The target is a blue (type 1) copper domain-containing protein from Nitrososphaerota.

Target sequence, possibly a single domain: MKQTIKENTVDIVGIESPFFSPNIINVLPRQTITFDNIDGNQHTITSVKAGTIEPDGKFDSKLLAPGKKFEITLNEKGTYEYFCAVHPPMRGKIIIS

Starting nanobody, numbered sequentially: QVQLQESGGGLVQAGGSLRLSCAAAGRTSSIALVGWFRQAPGKEREFVGTMFVITGVKYYADSVKGRFIISRDNAKNTVYLQMNSLKPEDTAVYYCAAVDLYGDDNDEWDYWGQGTQVTVSS

Computed backbone of the complex, before any changes:
């Protein structure tokens, strides 16, 4: 059976590498991006200033329970970094181009 | 470079309160995220709550939301965990932890305390 991969979706995989699948995603402006927590732990998707873990306020899922989804849209082109505020090594990027 | 030490643990009856302290020493100016974790006997360490130092934004595990409050005293370089309405299920060793602004690529938080025991009797 062939499984269909949903476009513009990032799976939150777990506390071991790769953490996110994909860990870098390219999306067109204004298209919905979905984060799907398929891990058994709670996580956050918290946007940060590049190269740091300082929140920049662009998006924050808050705590996202196992099996829950978080959706955003981003209008401005650029690179958006994010991480999990419970598991800081979990980091990813969104490229809007 | 940063040393964390918890205090304030002890024995308390169900329904009671305790306040834990986490004192930070050393090169503390780059600490951007602080957190509390706990580990009960025979269980894995679990997330309790985290707080960003500059913005004060906080996250709490569902099991403690509404009962536990993280706060910080900048003048004393100390983070607190106020634990209210304690239940026997809250019995654990409590750890504070911290992450530098830039973090690192290790699979863990940067700094950990040695833990303080909290025991809640029914």
């Amino acid at each position: 059976m062939k499984q269909t991969i949903k476009e513009n979706t990032v799976d939150i995989v777990g506390i071991e590498s790769p953490f996110f699948s994909p860990n870098i995603i390219n999306v067109l402006p204004r298209q919905t991006i979905t984060f799907d927590n398929i891990d058994g732990n709670q996580h956050t998707i918290t946007s940060v200033k590049a190269g740091t873990i300082e929140p920049d306020g662009k998006f924050d899922s808050k705590l996202l329970a196992p099996g829950k989804k978080f959706e955003i849209t981003l209008n401005e082109k650029g690179t958006y970094e994010y991480f999990c505020a419970v598991h800081p090594p979990m980091r990813g990027k969104i490229i809007i181009s | 470079q940063v040393q964390l030490q918890e205090s304030g643990g002890g024995l308390v009856q169900a329904g009671g309160s305790l306040r834990l302290s986490c004192a930070a020493a050393g090169r503390t100016s780059s600490i951007a995220l602080v957190g509390w974790f706990r580990q009960a006997p025979g269980k894995e360490r679990e997330f309790v709550g985290t707080m960003f130092v500059i913005t004060g934004v906080k996250y709490y595990a569902d099991s403690v939301k509404g009962r536990f409050i993280i706060s910080r005293d900048n003048a004393k370089n100390t983070v607190y965990l106020q634990m209210n309405s304690l239940k026997p299920e809250d019995t654990a060793v409590y750890y504070c932890a911290a992450v530098d602004l830039y973090g690192d690529d290790n699979d863990e938080w940067d700094y950990w305390g040695q833990g303080t025991q909290v025991t809640v009797s029914s």

All structures and binding outcomes here come from computation, and none has been measured.

## Mutant 1: F52Y/Y59H

Both substitutions fall in the binder's CDR2. F52 rests against target T46, P55, F83 and A85, while Y59 lies across target T44, D60, K62, L63 and A85 and hydrogen-bonds to T46 and D60. The pair brings a large predicted loss against the starting design, which remains the incumbent. No reliable binding pose emerges. A hydroxyl in mostly nonpolar surroundings and a smaller ring at 59 could each be responsible.

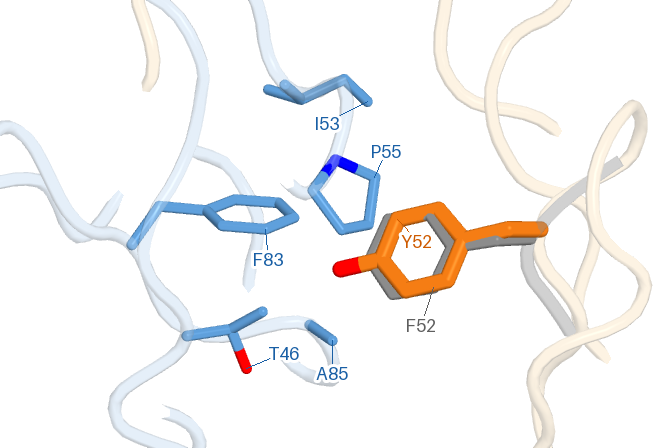
F52Y laid onto the earlier pose near target T46, P55, F83 and A85, with the old side chain gray, the new one orange and target residues blue. Only one of the repeated predictions is pictured each time, with dashes for its possible hydrogen bonds; the description keeps to bonds found in a majority of the models.

## Mutant 2: V99W

V99, in CDR3, touches target I53 and P88. Tryptophan here causes a large predicted loss. The complex cannot be modelled with confidence, perhaps because a space suited to valine has no room for an indole.

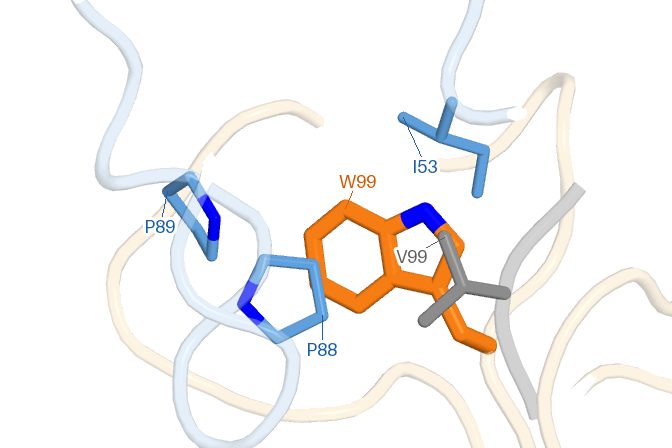
V99W with target I53, P88 and P89.

## Mutant 3: N106S

N106 of CDR3 only grazes target P89. Predicted binding is essentially unchanged, and the incumbent stays. Serine brushes the same proline, suggesting that the asparagine amide contributes little.

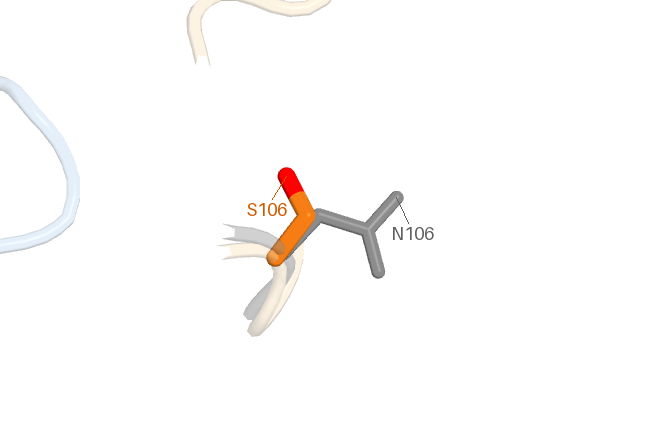
N106S, with no target residue close enough to draw.

## Mutant 4: L33Y

In CDR1, L33 sits against a hydrophobic patch formed by target I53, F83 and A85. The result is a predicted loss. Tyrosine contacts target I53, P55 and F83 and hydrogen-bonds to the I53 backbone, but its neighbors shift. Binder F52 trades target F83 and A85 for E54, and binder Y59 loses target L63. The larger ring probably disturbs more packing than its hydrogen bond repays.

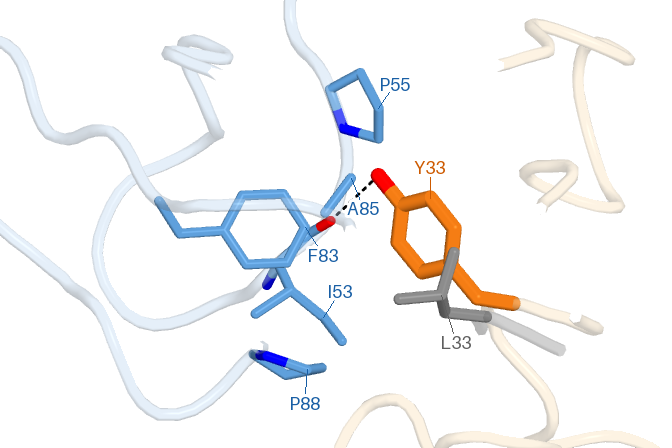
L33Y with target I53, P55, F83 and A85.

## Mutant 5: Y59W

This substitution enlarges the CDR2 ring that spans target T44, D60, K62, L63 and A85. It yields neither a predicted gain nor a loss, and is not kept. Tryptophan retains most of that footprint and the hydrogen bond to target D60, adding P55 but losing the bond to T46. Binder T50 and K58 form hydrogen bonds to target A85 and K62, respectively, while binder L33 and F52 give up some hydrophobic contacts. These changes appear to cancel.

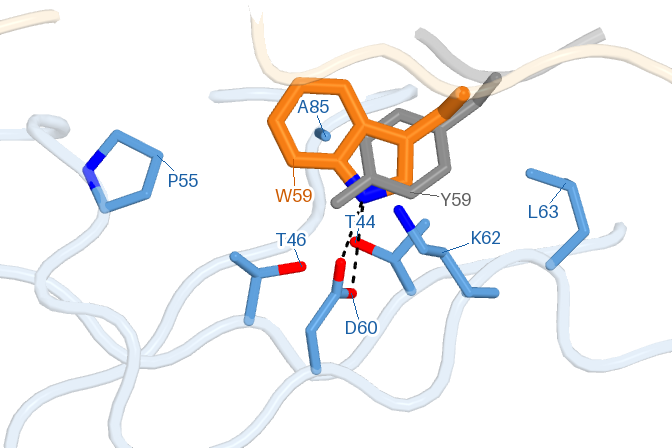
Y59W with target T44, P55, D60, K62, L63 and A85.

## Mutant 6: Y59H

Histidine now replaces the same tyrosine, with its hydrogen bonds to target T46 and D60, while binder F52 stays intact. A predicted loss follows, and the pose is uncertain. The smaller, more polar ring probably covers this surface poorly. The loss is milder than with F52Y/Y59H, hinting that F52Y adds a cost in that pair.

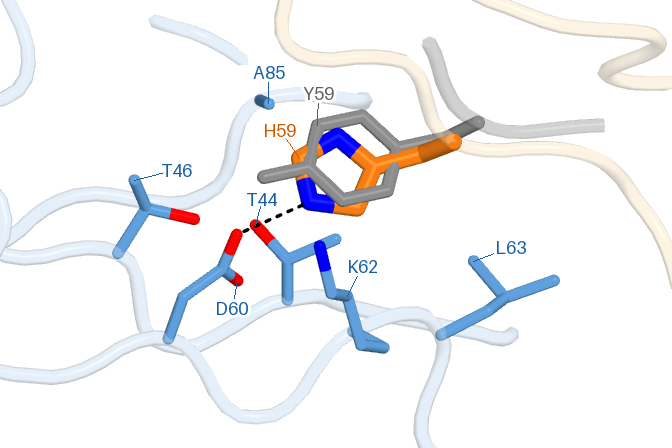
Y59H with target T44, T46, D60, K62, L63 and A85.

## Mutant 7: D105S/N106D

In CDR3, D105 has no persistent target contact and N106 merely skims target P89. Together the substitutions give a predicted gain, and this mutant becomes the incumbent. Both new residues touch P89 only lightly, but the backbone of binder G103 now hydrogen-bonds to target R91. Moving the negative charge one position may help the loop settle near that arginine, though neither substitution can be credited separately.

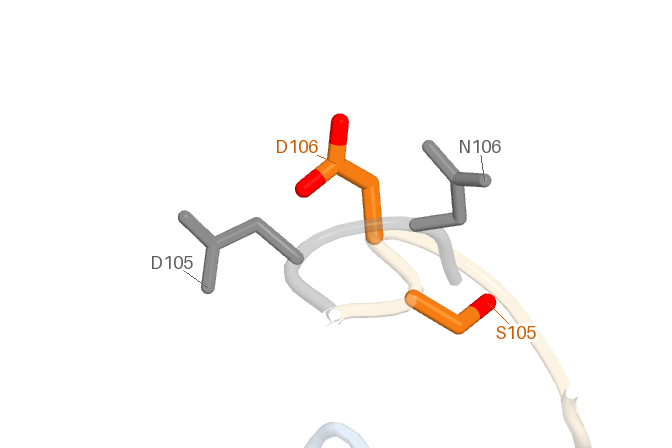
D105S/N106D, with no target residue near enough to be shown.

## Mutant 8: L33I/Y102K

L33 of CDR1 meets target I53, F83 and A85, and Y102 of CDR3 leans on target T52. The predicted loss is large, with no dependable pose. Isoleucine branches closer to the backbone and may fit the patch badly, while lysine exchanges a flat ring for a flexible, charged chain. Either could account for the result.

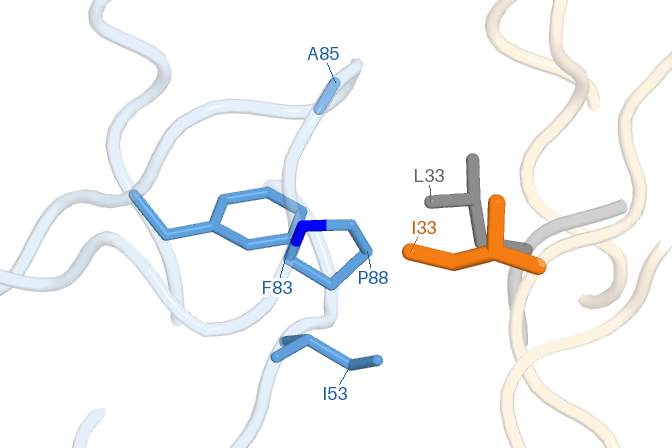
L33I with target I53, F83, A85 and P88.

## Mutant 9: Y59E

In the incumbent, Y59 still covers target T44, K62, L63 and A85 and hydrogen-bonds to D60. Glutamate produces a large predicted loss, leaving the binder's placement unresolved. Although target K62 offers a possible charge partner, the substitution removes the ring and probably brings a carboxylate close to that of D60.

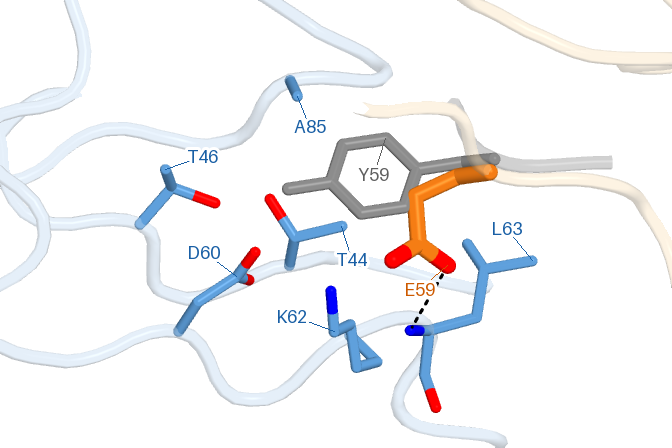
Y59E with target T44, D60, K62, L63 and A85.

## Mutant 10: Y59G

Glycine removes the side chain altogether, along with its reach from target T44 to L63 and its bond to D60. This is a large predicted loss, and no convincing complex forms in the model. Since no charge is introduced, the missing ring seems sufficient explanation, although extra backbone flexibility may contribute.

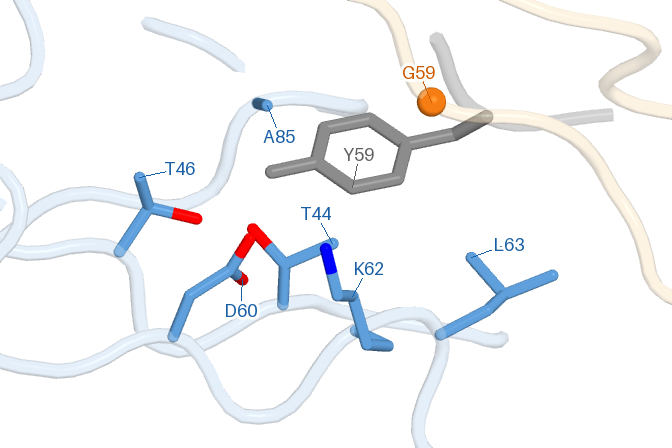
Y59G with target T44, D60, K62, L63 and A85.

## Mutant 11: L101P

L101, in CDR3, lies against target T52 and E54, and its backbone hydrogen-bonds to the backbone of target I53. Proline leads to a predicted loss. It touches only I53, and the hydrogen bond disappears. Binder L33, F52 and Y59 also lose contact with target A85, T46 and L63, respectively. Proline lacks an amide hydrogen and restricts the backbone, so it plausibly breaks a pairing that aligns the wider interface.

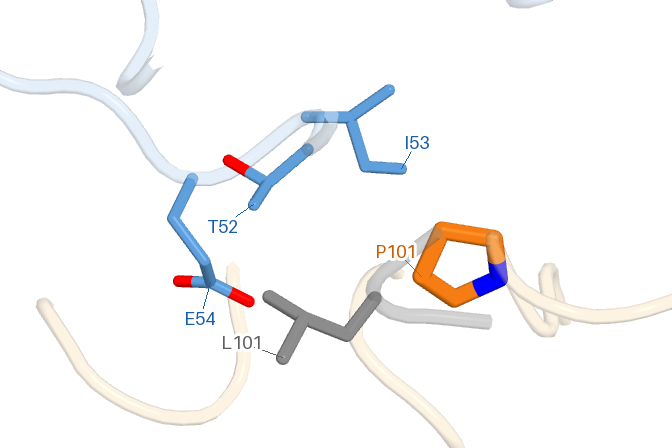
L101P with target T52, I53 and E54.

## Mutant 12: D107W

D107 of CDR3 makes only glancing contact with target P89. The mutant shows a predicted loss. Tryptophan reaches target G51, T52, I53, P88 and R91, and binder E108 settles against P89, yet the hydrogen bond from binder G103 to target R91 is gone. The added surface may come at the expense of the loop's preferred shape, or of a helpful negative charge near the arginine.

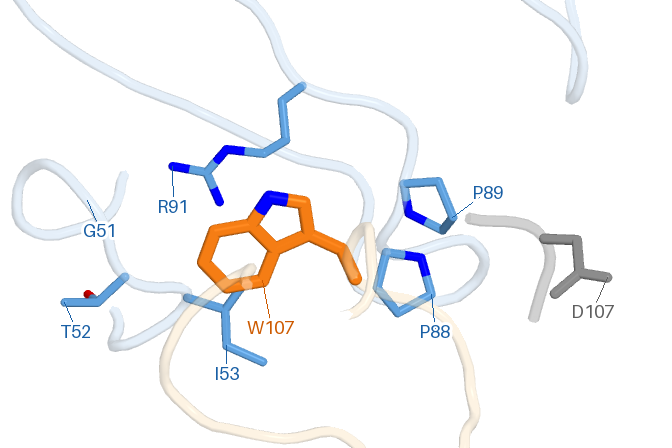
D107W with target G51, T52, I53, P88 and R91, the old binder laid onto the new pose.

## Mutant 13: Y102F

This substitution strips the hydroxyl from the CDR3 ring resting on target T52. The prediction holds level, so the incumbent is retained. Phenylalanine makes the same contact, implying that the hydroxyl is dispensable.

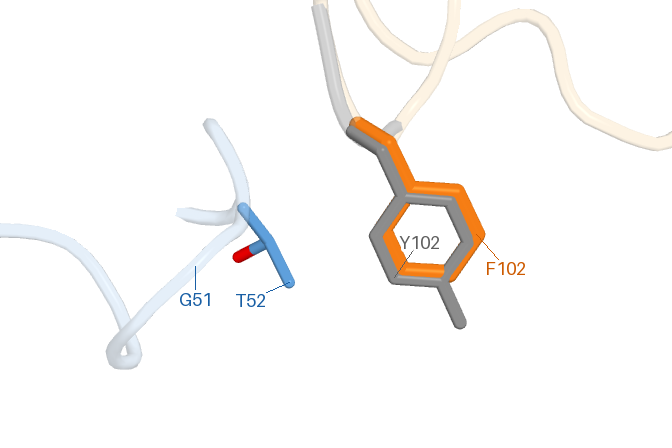
Y102F with target G51 and T52.

## Mutant 14: Y59D

Aspartate takes the place of the tyrosine that bonds to target D60 and covers T44, K62, L63 and A85. A large predicted loss results, without a trustworthy pose. Like glutamate, it lacks the ring and may repel D60. Across the series, only tryptophan matches tyrosine, which points to a need for a large aromatic face.

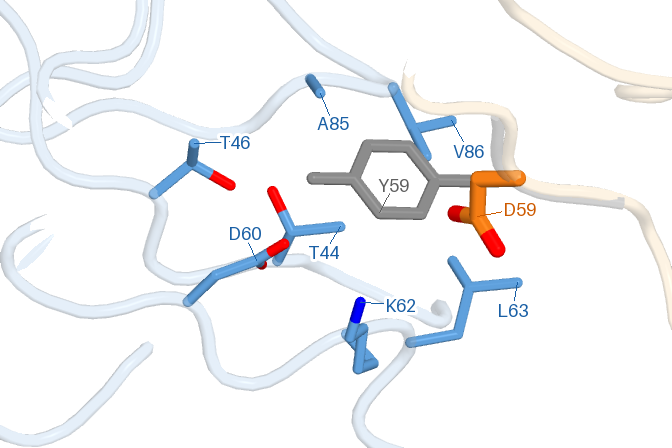
Y59D laid onto the earlier pose, with target T44, D60, K62, L63 and A85.

## Mutant 15: E108D

E108 of CDR3 sits at the fringe of the interface, just brushing target P89. Shortening it brings a predicted gain, and the incumbent now carries D105S/N106D/E108D. Aspartate keeps both the charge and the faint contact, so the contacts do not explain the improvement.

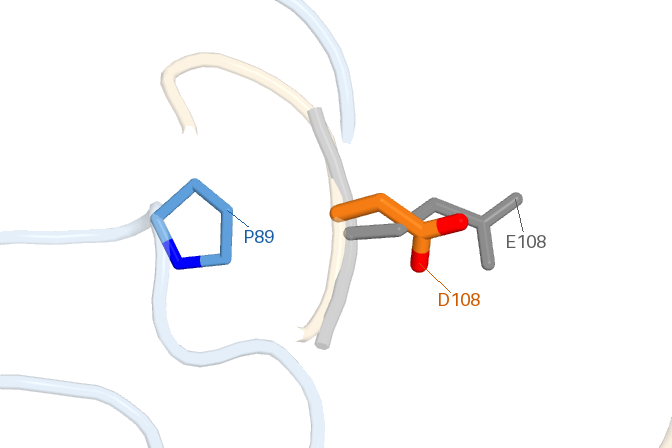
E108D with target P89.

## Mutant 16: I54K

The binder's I54, in CDR2, has no lasting contact with the target. Lysine delivers a predicted gain and is kept. It forms a salt bridge with target E54, and binder T50 gains a hydrogen bond to the backbone of target A85. The new charge also lies near target K49, but attraction to the glutamate apparently outweighs that repulsion.

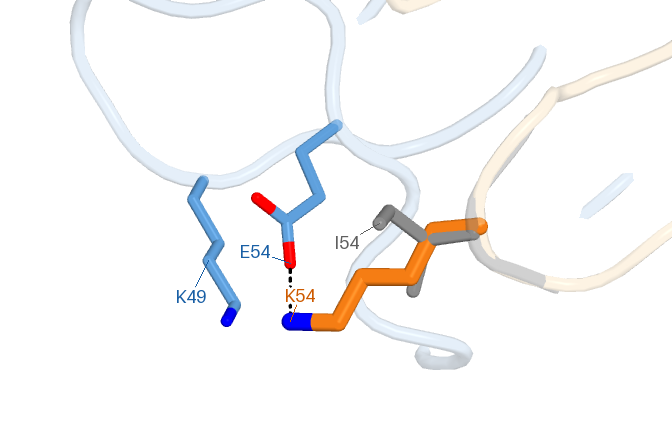
I54K with target K49 and E54.

## The final design

The best design carries I54K/D105S/N106D/E108D. It shows a large predicted gain over the start, and its interface is modelled with confidence.

Final sequence: QVQLQESGGGLVQAGGSLRLSCAAAGRTSSIALVGWFRQAPGKEREFVGTMFVKTGVKYYADSVKGRFIISRDNAKNTVYLQMNSLKPEDTAVYYCAAVDLYGDSDDDWDYWGQGTQVTVSS

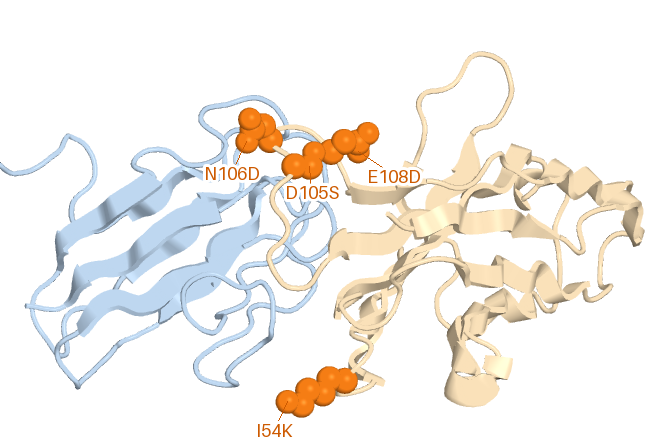
The whole final complex, with the target pale blue, the binder pale orange and side chains that differ from the start as orange spheres.

## What the target wants

The predictions favor preserving a largely hydrophobic core against the target's loops and its strand residue F83. Binder A32, L33, F52 and V99 cover the patch around target I53, P55, F83, A85 and P88, with leucine preferred to tyrosine at 33 and valine to tryptophan at 99. Binder F47 and W109 flank target V86, and W109 hydrogen-bonds to its backbone.

Binder position 59 is best served by tyrosine or tryptophan, which can span target T44, K62, L63 and A85 while bonding to D60. Position 101 appears to need a backbone free to pair with target I53, and either tyrosine or phenylalanine serves at 102.

The predicted gains come from the margins: a lysine at binder position 54 facing target E54, and short polar or acidic residues at 105, 106 and 108 near target P89. The models disfavor small or acidic residues at 59, proline at 101, and tryptophan at 107, even though it touches more of the target.